# Side-chain substitutions in a nanobody against ParE

The target was the ParE toxin of the parDE type II toxin-antitoxin system from an unclassified Butyrivibrio.

Target sequence: MNVFEVKATTQAEEQIREIAYHISVTLQAPDAAAAMLDDLDEAFETISKNPERQFLVEEEPWHSEGVRKIKVKNYLVYFWIDIEHAAVQVTGVCYAKRDQKKFLSKMDLH

Starting nanobody, numbered sequentially along the chain: QVQLQESGGGLVQAGGSLRLSCAASGTSGIIRSMGWYRQAPGKERELVAGITSTGKTNYADSVKGRFTISRDNAKNTVYLQMNSLKPEDTAVYYCAVRVFLFDGSPLIYTYWGQGTQVTVSS

Predicted structure:
Amino acid sequence: MNVFEVKATTQAEEQIREIAYHISVTLQAPDAAAAMLDDLDEAFETISKNPERQFLVEEEPWHSEGVRKIKVKNYLVYFWIDIEHAAVQVTGVCYAKRDQKKFLSKMDLH
Amino acid sequence: QVQLQESGGGLVQAGGSLRLSCAASGTSGIIRSMGWYRQAPGKERELVAGITSTGKTNYADSVKGRFTISRDNAKNTVYLQMNSLKPEDTAVYYCAVRVFLFDGSPLIYTYWGQGTQVTVSS
């Protein structure tokens, strides 16, 4: 059974850091920030094992580029599958109620 | 920089109990998980028990039913209650704390305590 290495772009790592900082420091809820990070770890394990089971993003050009999304409670994680290197590239993490077209327009794929 | 204060080790007779504690201070991030490892002379360091921020626990098979890990998130402190101690539990016990860092790389970093000796006599 194939297990894909999960990688994240610098942009995606910065987004995770910003979300965690906001919850922990700005909202003064460090236990909630830790729980969110645990939820992300579980999502990364899921896409490591079954990345092709996640829905493709409908909007072009991301649909044709093979960008997929997985919902993790109140967050969306965007990624694509690098079959040649047996890896999953996480390209974005954002709050699910955010304007997704605007978020996608600024998303780095590499 | 995170500082870890370990306490509770010592010499105890077989069948006895000890409670280890480890308090983390100075963190610039989110404590993800805390745990205890041990290393006997000439052996590799091994996981004893771990606990996540949400309270999920895991234990080495050799200590299940005898050791209990717990944490106090308000004090950033992890505890290891060690009951029914055996001579084979003799080791240096190390606190380990995984922290998600807000400033810099890596995104997650592990801090280790200096270790506390536990000696169980027969």

All structures and outcomes were computed, and none was measured in an experiment.

## CDR2 beside target D38

The first design carried T52→K in the binder's CDR2 and ranked higher than the starting nanobody. Lysine, like threonine before it, only grazed target D38, so the contacts did not explain the gain, although a positive charge may have suited the acidic surroundings. K52 was carried forward.

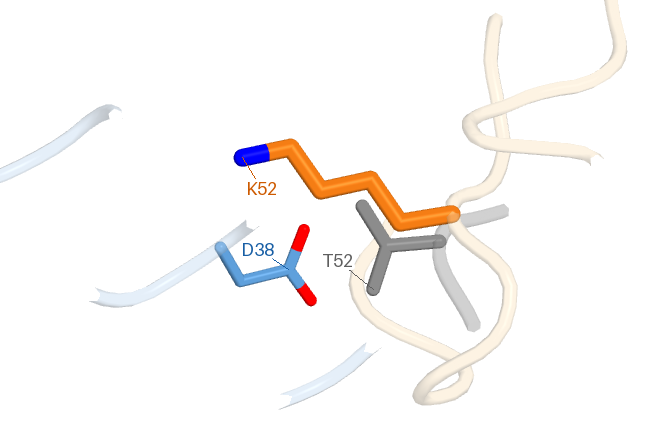
T52→K beside target D38, with the old side chain in gray, the new one in orange and the target's residues in blue. The close-ups each come from a single predicted structure, whose polar contacts are dashed; some don't hold up in repeat predictions, and the text doesn't count them.

## CDR1 and CDR3 along the target helices

With L101→N in CDR3, the nanobody was predicted to bind far worse than the best design so far. The backbone of L101 had formed a hydrogen bond to target R17, whereas the variant could not be placed reliably on the target. Asparagine offers the same backbone groups, so the substitution may have acted indirectly, by unsettling this arrangement of the loop.

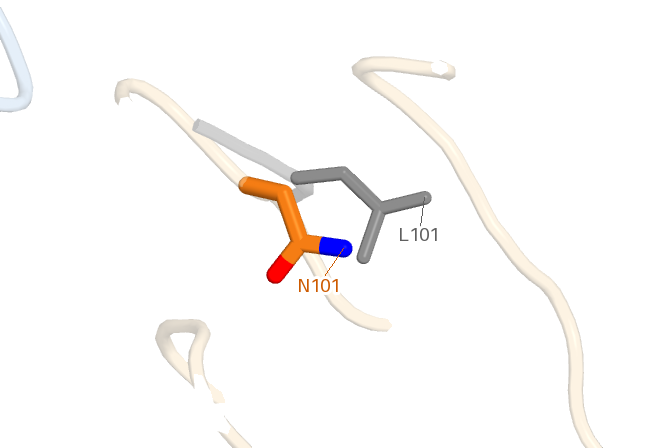
L101→N, with the variant laid onto the earlier design's pose.

R32→H in CDR1 made the modelled interaction much weaker. Arginine had formed salt bridges with target D38 and D41 and a hydrogen bond to the backbone of target L37. Histidine, shorter and usually neutral, still lay against L37 and hydrogen-bonded to D38, and binder K52 settled against D38 too. These contacts apparently did not make up for the lost charge pairing.

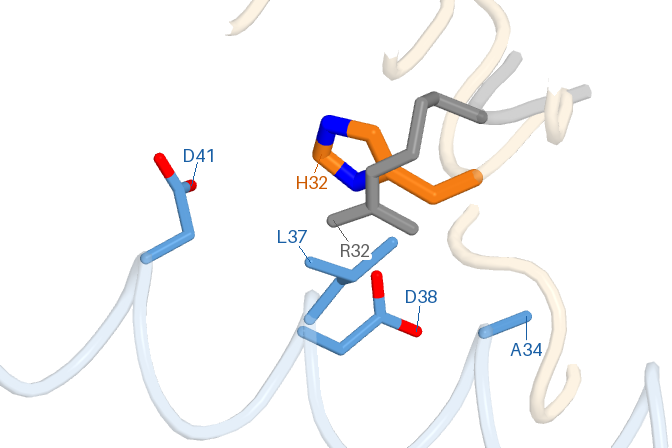
R32→H among target A34, L37, D38 and D41.

The CDR3 substitution F102→I ranked far lower. Phenylalanine had covered a hydrophobic patch formed by target A20, Y21 and V25, and with isoleucine no dependable binding arrangement emerged. A smaller, branched side chain probably could not stand in for the broad ring.

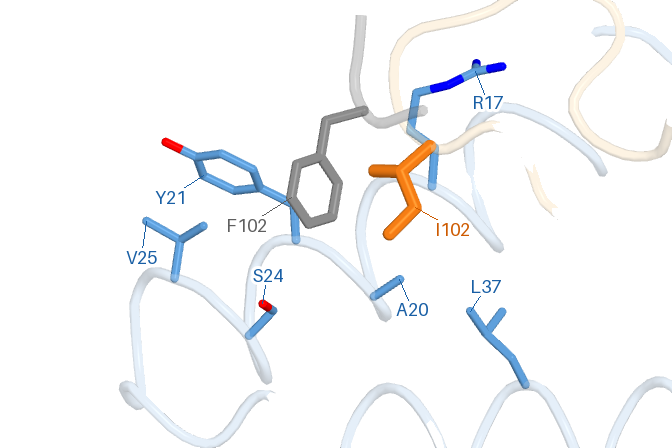
F102→I with target R17, A20, Y21, S24, V25 and L37.

Combined as R32→H/F102→I, these substitutions were again far inferior by the score. The design gave up the arginine that paired with target D38 and D41 along with the ring beside target Y21, and its position on the target was uncertain.

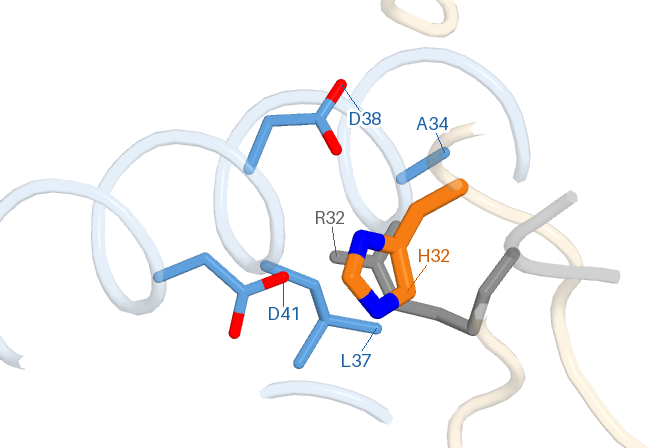
R32→H from the paired substitution, with target A34, L37, D38 and D41.

P106→T in CDR3 was predicted to bind worse. Either residue only brushed target R17, but over in CDR1, binder I30 lost its contact with target L37. Proline restricts the backbone, so replacing it may have changed how the nanobody sat.

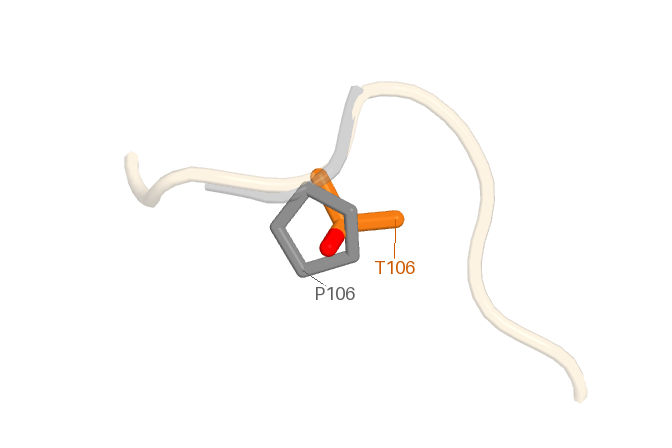
Close-up of P106→T in the binder.

The design with R32→H/L101→N ranked far below the best design so far. It altered both the residue that bridged to target D38 and D41 and the one whose backbone held target R17. No reliable complex was obtained, so the loss could not be divided between them.

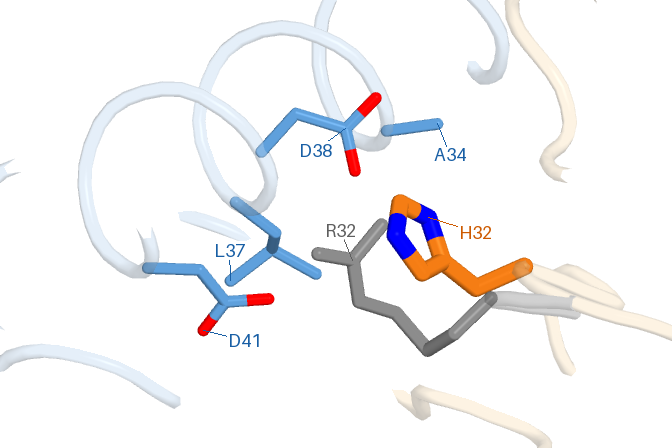
R32→H laid onto the earlier design's pose, near target A34, L37, D38 and D41.

For K56→R/F102→I, spanning CDR2 and CDR3, the modelled interaction became much weaker. Binder K56 had made no consistent contact, while F102 had rested on target A20, Y21 and V25. The variant's placement was uncertain, and the missing ring was the likelier cause, since F102→I had been damaging alone.

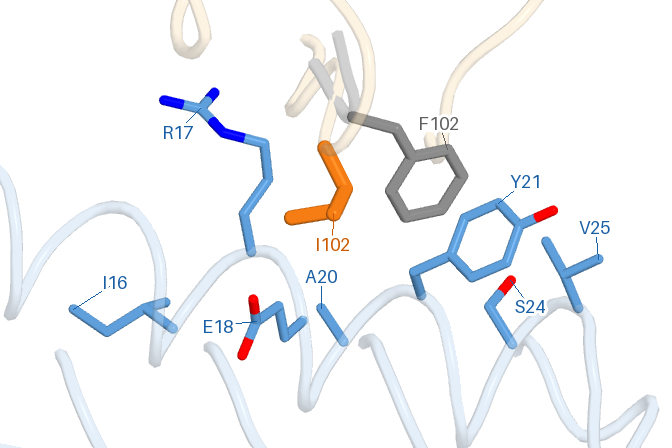
F102→I laid onto the earlier design's pose, with target residues including A20, Y21 and V25.

I30→V/G104→K, in CDR1 and CDR3, was also far inferior by the score. Binder I30 had nestled among target S24, A33, A34 and L37, and the backbone of G104 had hydrogen-bonded to target R17. Valine fills less space and lysine allows fewer backbone shapes than glycine, but without a trustworthy model of the complex, neither could be singled out.

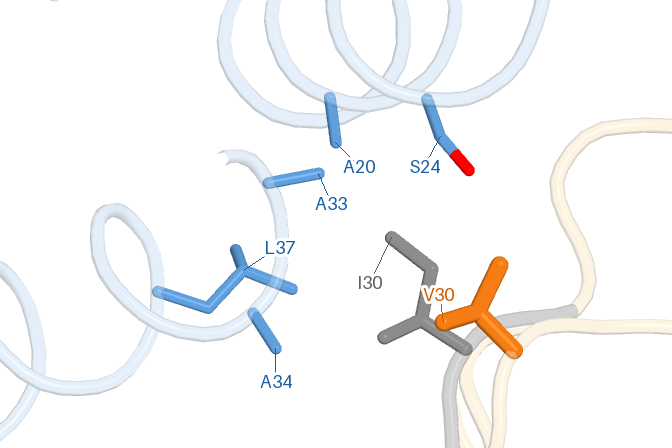
I30→V laid onto the earlier design's pose, among target A20, S24, A33, A34 and L37.

The design with R32→H/I108→N, also in CDR1 and CDR3, was predicted to bind better. In place of arginine's salt bridges, H32 fitted against target A34, L37 and D38 and hydrogen-bonded to D38. N108 just reached target D41, where isoleucine had made no lasting contact. Binder S33 gained a backbone hydrogen bond to D38, while K52 met D38 and formed a salt bridge with target E42. In exchange, binder I30 left target S24, F102 left target V25, and L101 lost its backbone bond to target R17.

Because R32→H alone had ranked far lower on the same background, I108→N made the difference here, perhaps by letting the binder settle toward the target's acidic residues. Both substitutions joined K52 in the best design so far.

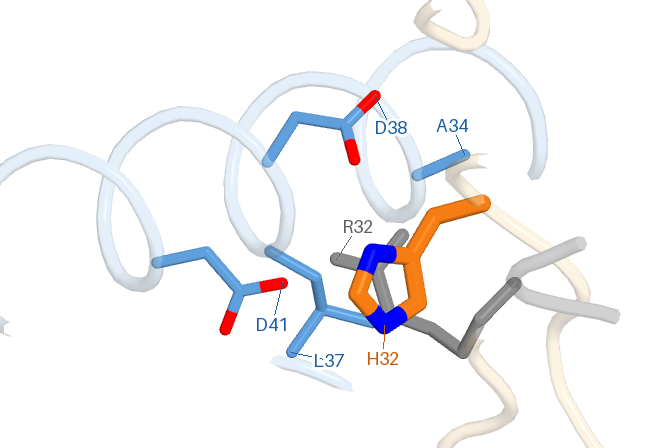
R32→H from the R32→H/I108→N design, with target A34, L37, D38 and D41.

F102→W left the ranking about the same. Tryptophan kept the contacts with target A20 and Y21 and extended to S24. Binder G104 gained a backbone bond to target R17 and P106 met target E13 and I16, but binder F100 lost its contact with I16. The larger ring seemed to rearrange the loop without net benefit, and F102 stayed.

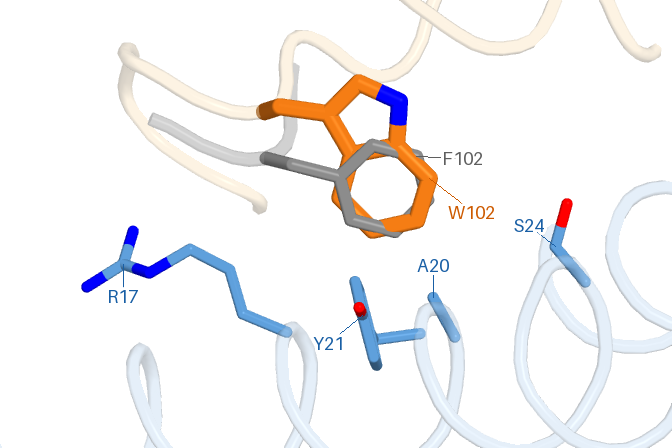
F102→W beside target R17, A20, Y21 and S24.

## Around the acidic patch at target D38, D41 and E42

H32→Y weakened the modelled interaction. Tyrosine lay against target A34, L37, D38 and D41 but lacked histidine's hydrogen bond to D38. The bond from binder S33 to D38 and the salt bridge from K52 to target E42 also disappeared. New links from binder K56 to E42 and from the S105 backbone to target R17 did not compensate, suggesting that the bulkier ring disturbed a useful polar network.

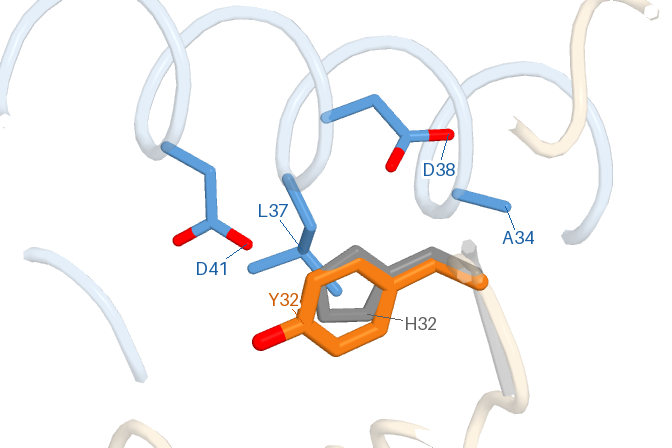
H32→Y among target A34, L37, D38 and D41.

A design with R98→N/N108→Y, both in CDR3, ranked far lower. Position 98 lost its salt bridge with target D41, while Y108 traded asparagine's light touch on D41 for packing against target L37 and F44. Binder H32 gained a hydrogen bond to D41, and S33 lost its bond to target D38. Removing a positive charge from this acidic region was a plausible cause, though neither substitution was tried alone.

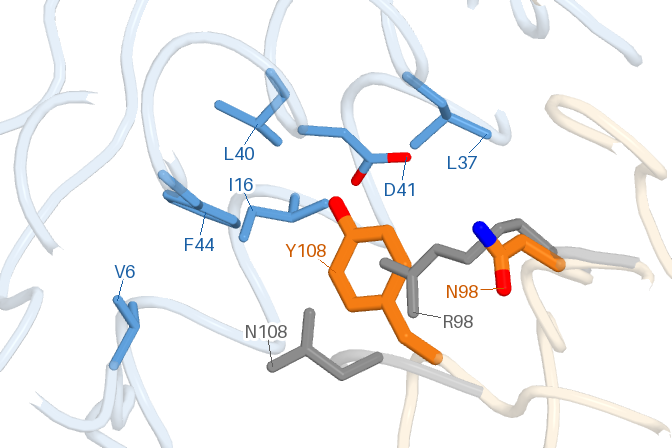
R98→N/N108→Y with target residues including L37, L40, D41 and F44.

K56→Y in CDR2 was predicted to bind about as well as the best design so far. Lysine had only skimmed target E42 and tyrosine found no regular partner, as might be expected at the rim of an interface. K56 was retained.

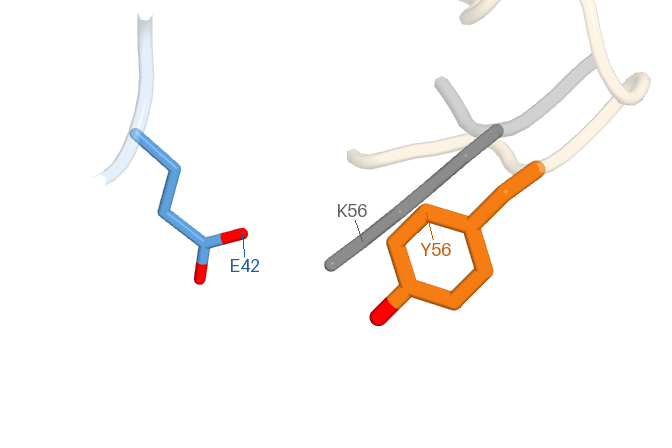
K56→Y near target E42.

H32→S/P106→L was inferior by the score. The small serine made only glancing contact with target A34, L37, D38 and D41, losing histidine's close fit and its hydrogen bond. Leucine rested against target E13 and I16, where proline had scarcely reached E13, and binder G104 gained a backbone bond to target R17. The loss in CDR1 probably outweighed these additions in CDR3.

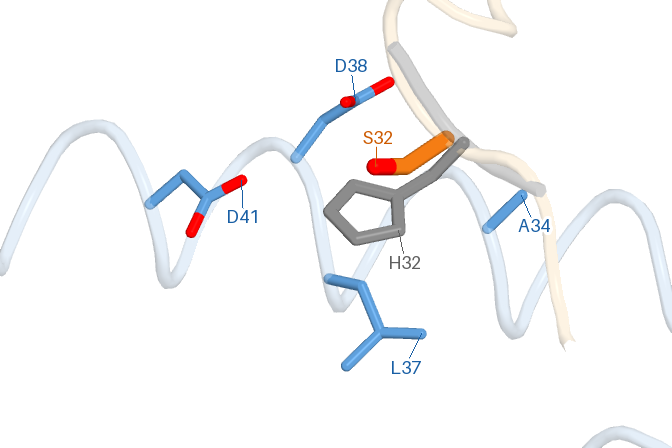
H32→S among target A34, L37, D38 and D41.

## CDR3 around target R17

With G104→P, the modelled interaction was essentially unchanged. Glycine's faint contact with target R17 vanished, while binder P106 came to lie against that arginine. The loop appeared to tolerate a more rigid residue here, but the substitution was not kept.

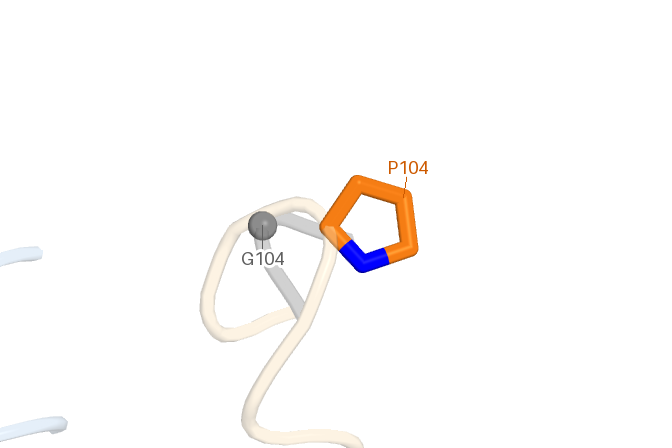
G104→P, with the old binder laid onto the new pose.

L101→N, now made in the design carrying H32, K52 and N108, ranked higher and was carried forward. Leucine had been only marginally in touch with target R17 and asparagine made no persistent contact, so the contacts did not account for the gain. The same substitution had ranked far lower while the backbone at 101 was bonded to R17. With that bond already gone, the position may have been free to take a polar residue.

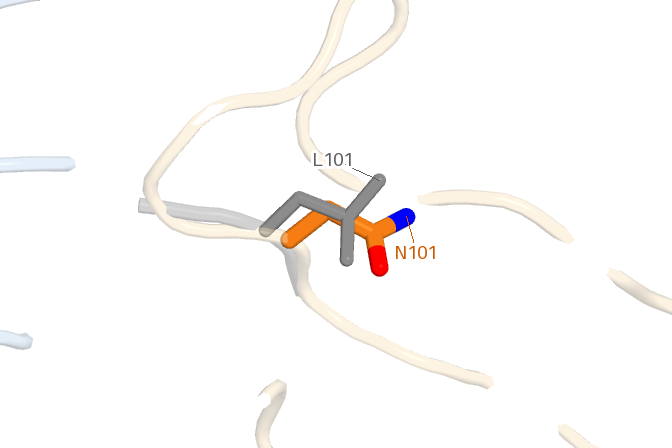
Close-up of L101→N in the binder.

F100→Y/L107→K was superior by the score, and both substitutions were kept. Y100 preserved phenylalanine's packing against target I16 and L37, gave up A20 and added a hydrogen bond to the backbone of target R17, plausibly through its hydroxyl. Binder L107 had leaned on target E13 and R17, whereas K107 only grazed R17. Meanwhile binder F102 closed against R17 and D103 formed a salt bridge with it. Replacing leucine may have freed the arginine for these partners, but the gain could be assigned only to the pair.

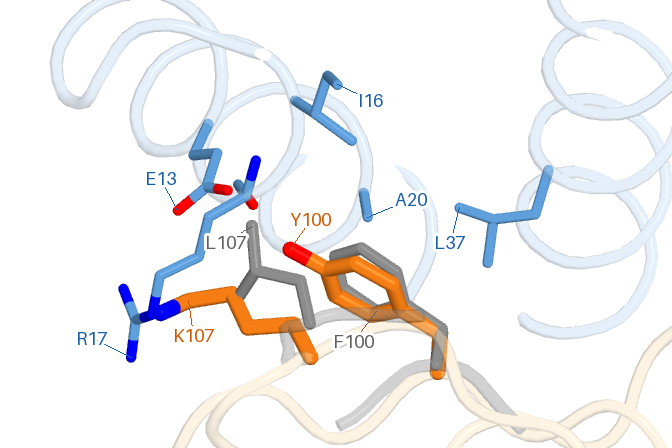
F100→Y/L107→K with target E13, I16, R17, A20 and L37.

## The interface as a whole

The best design overall carried R32→H/T52→K/F100→Y/L101→N/L107→K/I108→N. It was predicted to bind far better than the starting nanobody, and its interface was modelled with confidence.

Final sequence: QVQLQESGGGLVQAGGSLRLSCAASGTSGIIHSMGWYRQAPGKERELVAGIKSTGKTNYADSVKGRFTISRDNAKNTVYLQMNSLKPEDTAVYYCAVRVYNFDGSPKNYTYWGQGTQVTVSS

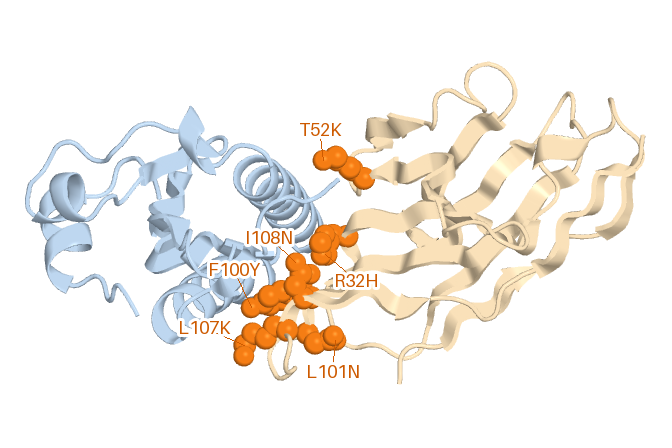
The whole final complex, with the target in pale blue, the binder in pale orange and the side chains that differ from the start as orange spheres.

On the target's acidic helix, the predictions favored positive charges and hydrogen-bond donors: binder K52 at E42, R98 and N108 at D41, and H32, S53 and the S33 backbone at D38. Next to these, binder I30 and H32 covered target A34 and L37. Histidine at 32 was favored only together with N108, and alongside I108, arginine ranked far higher.

On the target helix bearing I16, R17, A20 and Y21, the predictions favored aromatic side chains at binder positions 100 and 102, with tyrosine at 100 (tried only with K107) and phenylalanine or tryptophan at 102. Binder D103 supplied an acidic partner for R17.

Designs ranked lower with isoleucine at 102, tyrosine at 32 or threonine at 106, and with the pairs I30→V/G104→K, R98→N/N108→Y and H32→S/P106→L. Asparagine at 101 was favored only after the interface had rearranged, so a rejected substitution could be worth revisiting once the contacts around it had changed.